# Redesigning a minibinder against hydrogenase 3 maturation protease

The target is hydrogenase 3 maturation protease from the Asgard group.

Target sequence: MSVSSSDSGFTEEFINAIDVFLKNATRLAIIGVGNEDNGDDAVGLYVLTLLQDANLPNWVTNFYCERVPEHFLGKFRRLEPDRIIILDAADMKEVPGAIAIFPKEAVSSGFHLSTHTLSLTMLEEFLKPVVPDLITIYVGIQPKEMYFDTPLSKECKDAAKEFAELLIERILLAKKR

Starting binder: MPPGNDTERFLRFLSILANFLPPETRRRFREKEAAHAAAVAAGDEERARRLRKEMTELVYGPQ

This is the structural model for those sequences.
Amino acid sequence: MSVSSSDSGFTEEFINAIDVFLKNATRLAIIGVGNEDNGDDAVGLYVLTLLQDANLPNWVTNFYCERVPEHFLGKFRRLEPDRIIILDAADMKEVPGAIAIFPKEAVSSGFHLSTHTLSLTMLEEFLKPVVPDLITIYVGIQPKEMYFDTPLSKECKDAAKEFAELLIERILLAKKR
Amino acid sequence: MPPGNDTERFLRFLSILANFLPPETRRRFREKEAAHAAAVAAGDEERARRLRKEMTELVYGPQ
Repeated sequence: MSVSSSDSGFTEEFINAIDVFLKNATRLAIIGVGNEDNGDDAVGLYVLTLLQDANLPNWVTNFYCERVPEHFLGKFRRLEPDRIIILDAADMKEVPGAIAIFPKEAVSSGFHLSTHTLSLTMLEEFLKPVVPDLITIYVGIQPKEMYFDTPLSKECKDAAKEFAELLIERILLAKKR
Repeated sequence: MPPGNDTERFLRFLSILANFLPPETRRRFREKEAAHAAAVAAGDEERARRLRKEMTELVYGPQ
């Protein structure tokens, strides 16, 4: 199965970014943040729902944090993940459904992409004593609308499905090491 | 500017992200970026592809 179709697929370079991040991973935490009541602010949570339906291998743990990821810090520390993905709606001034992967340095130093308050710096400092080799990425999906009591847009729903399919595929391939 | 289905847009995004990397990693990125431009100008697609992979690794790999 190819994830790089000419019409809507991900580029080789985008796929490679995921593969580089997953290389040598032993425990992956996938963290969904957002607000299910506010339209596309739920897009990260929707991706996580799709991942849970896929029955990912046991080295991957999903965390439905919604608006309160800080309530899960004890669970994150006990898991001792060496890889973290944060899934969120991100205002990147792009078309709805656009997807980007940000290394922690970009988010910690200059990008303020989300209305949610999880600090990558605080998360990493909290986990550093038990997981010195932790690598964290932030995956942002551009929302269309985040009004109260609106459904997830088609653009964000489609983006979430495409990204989840890619991520599942790369996670499964990564376990062969 | 976010990446997805367009290699040129993805590379422009990487170039922006490189501004946030540690200085030595950023220097290595800029060297590969220049070499990539030269490979494209020379029509050396195999070298261009390798350089794109290396630039991606500098951004998303261990720091």

All structures and outcomes here are computational predictions, not measurements of binding.

## Round 1: F10E/F13Y

F10E/F13Y scores far below the starting design, our first baseline. In the baseline, binder Phe10 lies against target Glu13 and Phe14, and binder Phe13 against target Ala100 and Phe102. The variant has no reliable placement on the target. A glutamate at position 10 may repel target Glu13, and a hydroxyl at 13 may be costly to bury, but the paired changes cannot be judged separately.

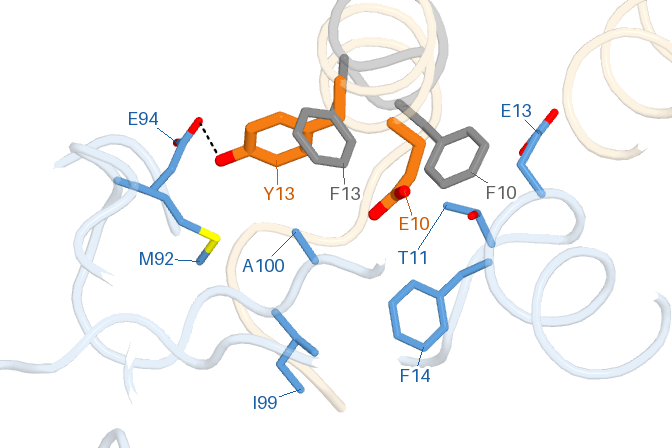
F10E/F13Y near target Glu13, Phe14 and Ala100, with old side chains gray, new ones orange and target residues blue. These views use one predicted model apiece and draw its polar contacts as dashes; the text follows the consensus of the predictions, so the two can differ.

## Round 2: R49E

R49E is a much poorer predicted binder than the baseline. Arg49, on the binder's third helix, rests against target Glu12 and forms a salt bridge with it. With the charge reversed, no dependable complex emerges, probably because attraction has become repulsion.

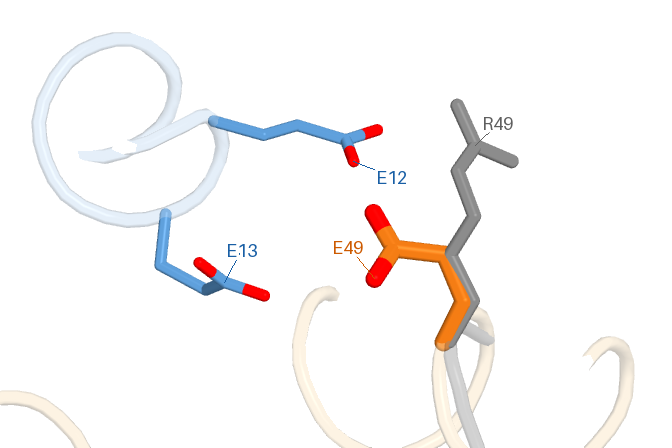
R49E overlaid on the baseline pose, beside target Glu12 and Glu13.

## Round 3: R9L

R9L also scores far below the baseline. Arg9, on the binder's first helix, makes a salt bridge to target Glu94. Leucine is shorter and uncharged, so it cannot keep that pairing, which may be why the variant's position becomes uncertain.

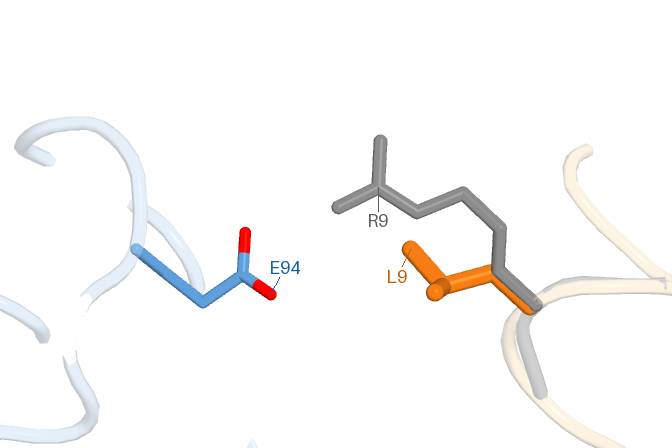
R9L superimposed on the baseline pose, next to target Glu94.

## Round 4: G4M/T56Y

With G4M/T56Y, the design is a far poorer predicted binder. In the baseline, binder Gly4 shares a backbone hydrogen bond with target Thr11, and binder Thr56 sits against target Asn16 and Ala17. The variant has no trustworthy pose to inspect. Tyrosine may crowd the target helix, or methionine may disturb the binder's loop; this round cannot tell which.

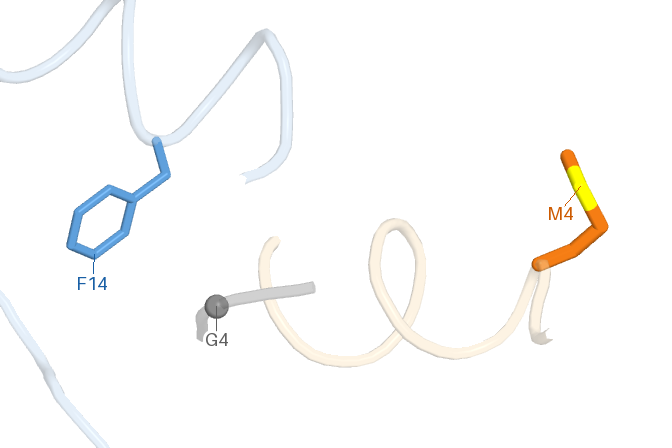
G4M laid onto the baseline pose, with target Phe14.

## Round 5: D6N

D6N scores about level with the baseline and is not kept. Binder residue 6 only grazes target Thr11 as either aspartate or asparagine, so its charge seems to matter little.

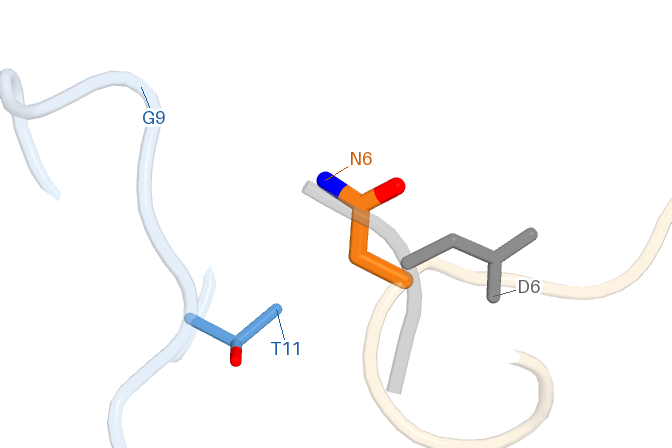
D6N near target Gly9 and Thr11.

## Round 6: F13W

F13W scores far below the baseline. Binder Phe13 fits against target Ala100 and Phe102, whereas the tryptophan variant cannot be placed with confidence. Both side chains are aromatic, so the likely problem is the size or shape of the indole.

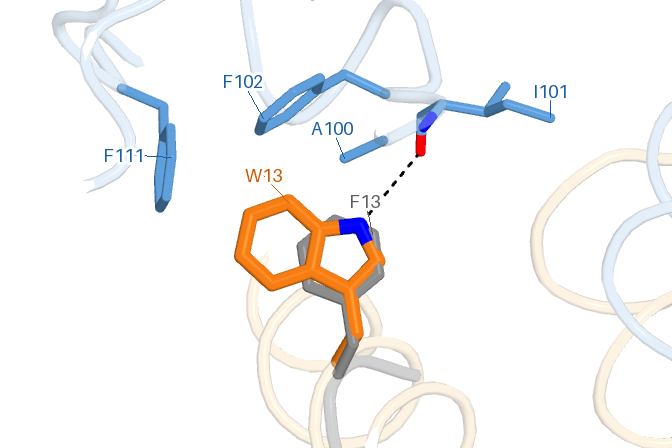
F13W with target Ala100, Ile101, Phe102 and Phe111.

## Round 7: Y60F

Y60F makes a much poorer predicted binder. Binder Tyr60 nestles against target Ala17 and Ile101 and hydrogen-bonds to the Ile101 backbone. Phenylalanine lacks only the hydroxyl, yet no convincing pose remains, suggesting that this bond helps anchor the binder.

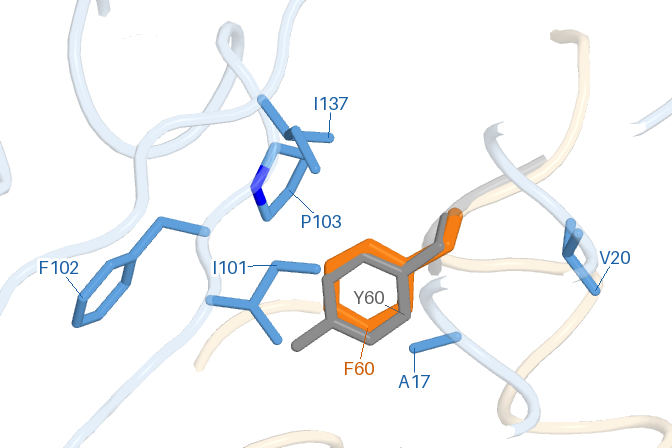
Y60F among target Ala17, Val20, Ile101 and Pro103.

## Round 8: G4F/I16Y

G4F/I16Y scores above the starting design and becomes the baseline. Binder position 4 trades its backbone hydrogen bond with target Thr11 for packing against Ile99 and Ala100, a nonpolar stretch of target strand well suited to a phenyl ring. Nearby, binder Met1 loses its hydrogen bond to target Glu94, and binder Pro2 leaves target Met92 and Glu94.

Binder Ile16 only brushes target Phe111, and its replacement Tyr16 has no consistent contact in this structure. Phe4 is therefore the more plausible contributor, although neither change is tested alone.

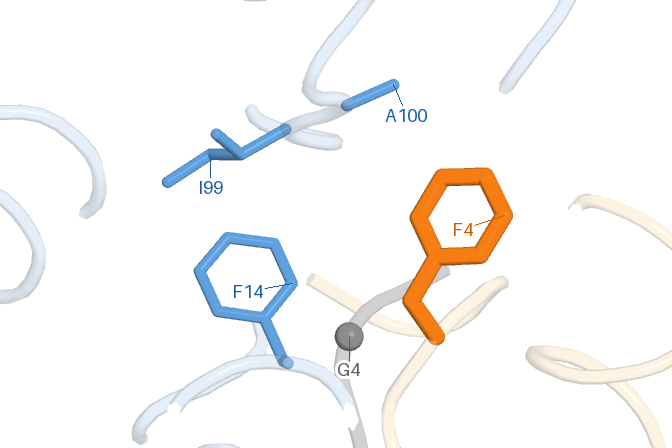
G4F beside target Phe14, Ile99 and Ala100.

## Round 9: F10I/Y60K

F10I/Y60K scores far below the new baseline. The binder loses the Phe10 ring that meets target Glu13 and Phe14, along with the Tyr60 side chain that holds target Ala17 and Ile101, and its placement becomes unreliable. Branched isoleucine and charged lysine are probably poor stand-ins for flat rings, though either could account for the drop.

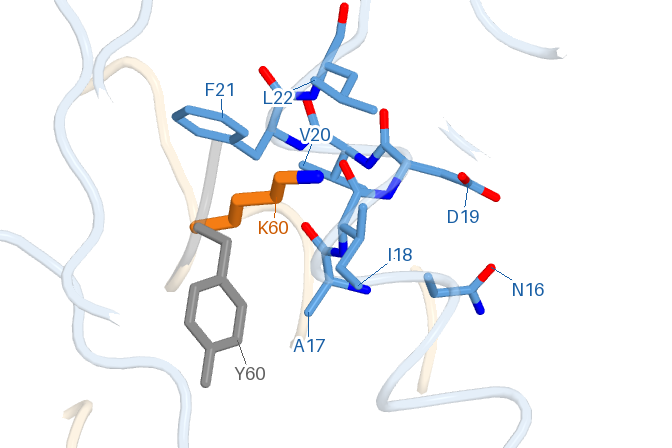
Y60K overlaid on the baseline pose, near target Ala17, Val20 and Phe21.

## Round 10: P2F/T56I

P2F/T56I is a better predicted binder, and both changes are carried forward. Where binder Thr56 meets target Asn16 and Ala17, Ile56 also reaches Glu13 and Val20. Isoleucine keeps threonine's branching while adding nonpolar surface, which appears to suit this face of the target helix. Binder Pro2 rests on target Ala98, while Phe2 only skims Glu94, Ala98 and Ile99. The contacts point toward Ile56, but the gain belongs to the pair.

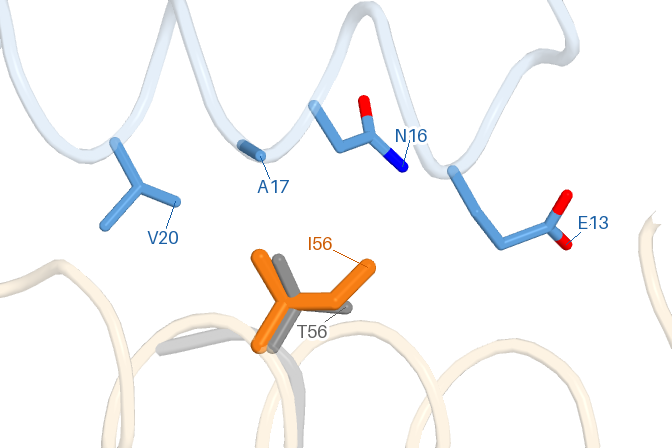
T56I facing target Glu13, Asn16, Ala17 and Val20.

## Round 11: Y16A/E57K

Y16A/E57K scores on a par with the baseline, which stays. Binder Tyr16 by now leans on target Phe111, and alanine gives up that contact. Binder Glu57 lies against target Val20, which Lys57 hardly reaches. Elsewhere, binder Ile56 loses target Val20, while binder Phe20 and Arg49 pick up packing with target Phe111 and Glu12, respectively. These gains and losses may roughly cancel.

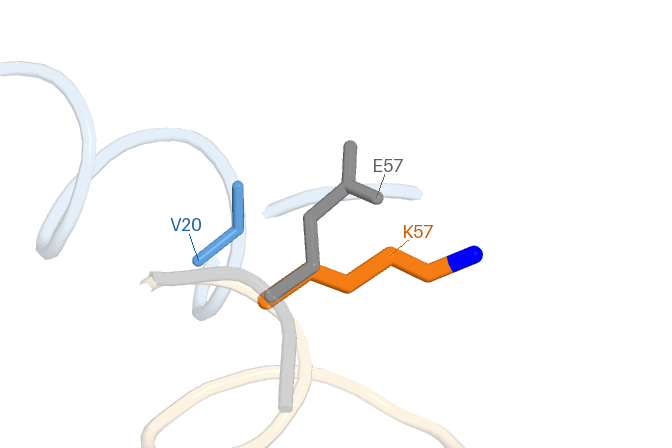
E57K next to target Val20.

## Round 12: Y60N

Y60N is a far poorer predicted binder than the baseline. Asparagine can form hydrogen bonds, but it is probably too short to reach the target Ile101 backbone or cover Ala17 as binder Tyr60 does. The variant yields no credible pose.

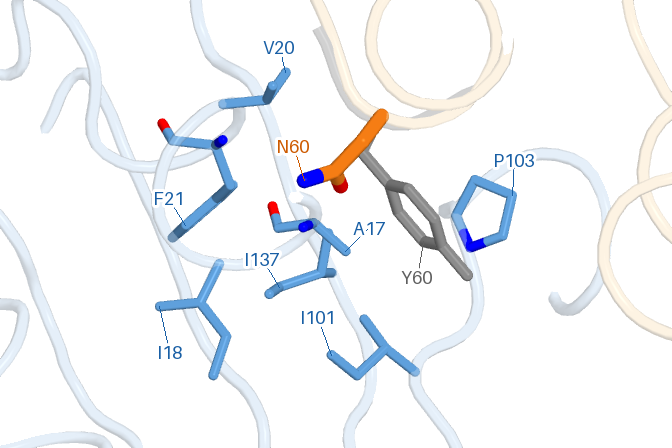
Y60N superimposed on the baseline pose, with target Ala17, Val20 and Ile101.

## Round 13: Y60F

Made on the current baseline, Y60F scores below it, a smaller drop than in round 7. This time the binder keeps a defined pose, with Phe60 against target Ala17, Ile101, Phe102 and Pro103. The hydrogen bond to the Ile101 backbone is gone, and ring packing apparently cannot make up for it. The changes kept since round 7 may cushion the loss.

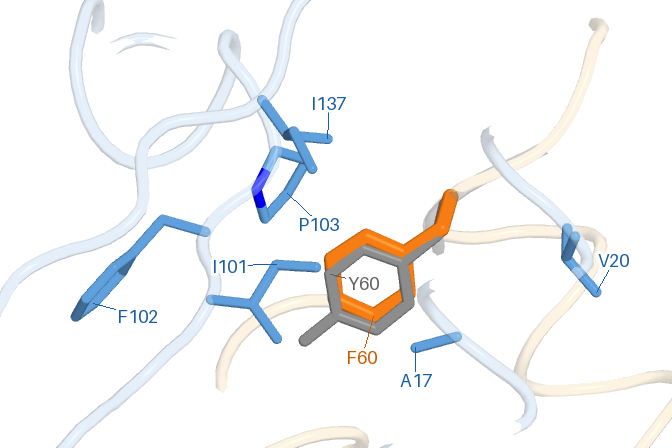
Y60F with target Ala17, Ile101, Phe102 and Pro103.

## Round 14: K53Y

K53Y scores above the baseline and replaces it. Binder Lys53, which touches target Asn16 in the starting design, has no stable partner by this stage. Tyr53 lies across target Asn16 and Val20, where a rigid ring probably covers the helix better than a flexible, charged chain. Binder Phe20 also gains packing with target Phe111, and binder Arg49 with target Glu12, though both appear in round 11 without a net benefit.

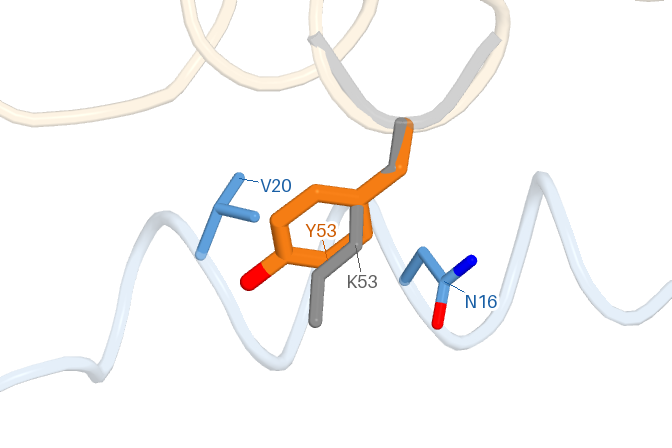
K53Y beside target Asn16 and Val20.

## Round 15: P62F

P62F leaves predicted binding about unchanged and is set aside. Binder Pro62 already touches target Ile135, and Phe62 adds target Asp133. The extra contact brings no evident reward, perhaps because an aspartate offers a ring little nonpolar surface.

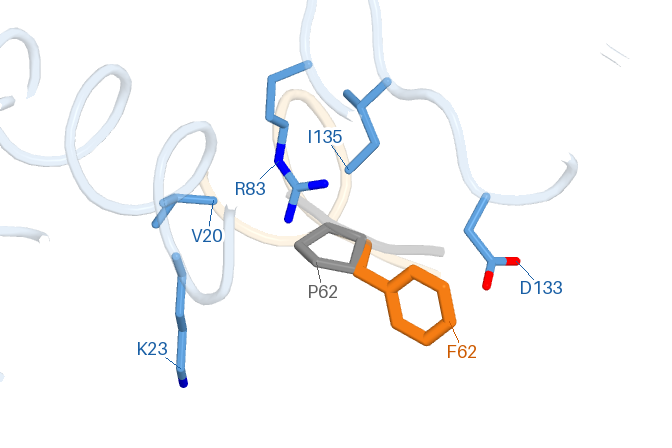
P62F near target Lys23, Arg83, Asp133 and Ile135.

## Round 16: T7A/L17F

T7A/L17F is a poorer predicted binder, so the baseline stands. Binder Thr7 packs against target Glu13 and hydrogen-bonds to it, whereas Ala7 makes only glancing contact. Binder Leu17 meets target Pro103, and Phe17 extends to Phe102 and Ala106.

The neighbors shift too. Binder Leu21 and Tyr60 gain target Glu105 and Pro103, but binder Phe10, Phe13 and Tyr16 lose target Phe14, Ala100 and Phe111, respectively. The cause could be the missing hydrogen bond, a larger ring displacing the first helix, or both.

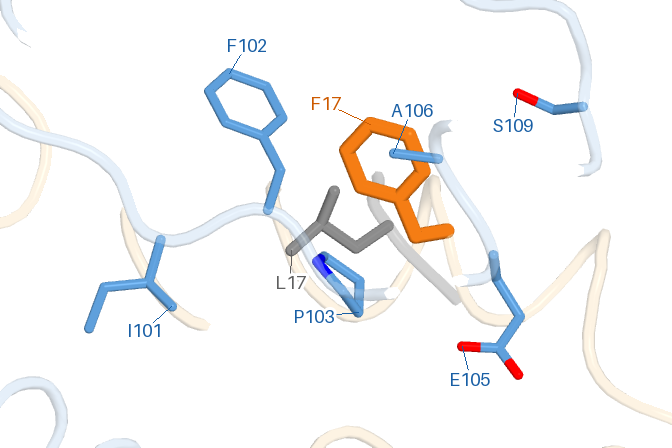
L17F among target Phe102, Pro103, Glu105 and Ala106.

## The resulting design: P2F/G4F/I16Y/K53Y/T56I

The best design is the baseline from round 14. It scores far above the start, and its interface is predicted with confidence.

Final binder: MFPFNDTERFLRFLSYLANFLPPETRRRFREKEAAHAAAVAAGDEERARRLRYEMIELVYGPQ

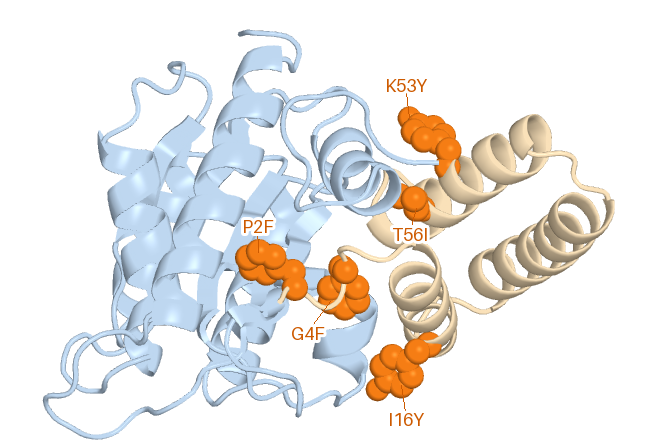
The whole final complex, with the target pale blue, the binder pale orange and the side chains of P2F/G4F/I16Y/K53Y/T56I as orange spheres.

## What this target wants from a binder

The predictions favor nonpolar coverage of the target helix around Glu13 to Val20 and the target strand from Ile99 to Pro103. The clearest preference is tyrosine at binder position 60, supplying both a ring and a hydrogen bond to the target backbone. Binder position 13 prefers phenylalanine to tryptophan. Binder Thr7, Phe10 and Leu17 also look worth keeping, although each is changed only in pairs.

Around that core, the predictions favor binder Tyr53 over target Asn16 and Val20. They also support binder Phe4 against the strand and Ile56 against the helix, each introduced with a partner change. Binder Arg9 and Arg49 are best kept opposite target Glu94 and Glu12; binder Arg52 makes a similar, untested salt bridge to target Glu13.

For predicted binding, avoid breaking those charge pairs, removing the binder's Tyr60 hydroxyl or enlarging its Phe13. Added bulk seems most useful where a binder side chain leaves nearby nonpolar target surface uncovered.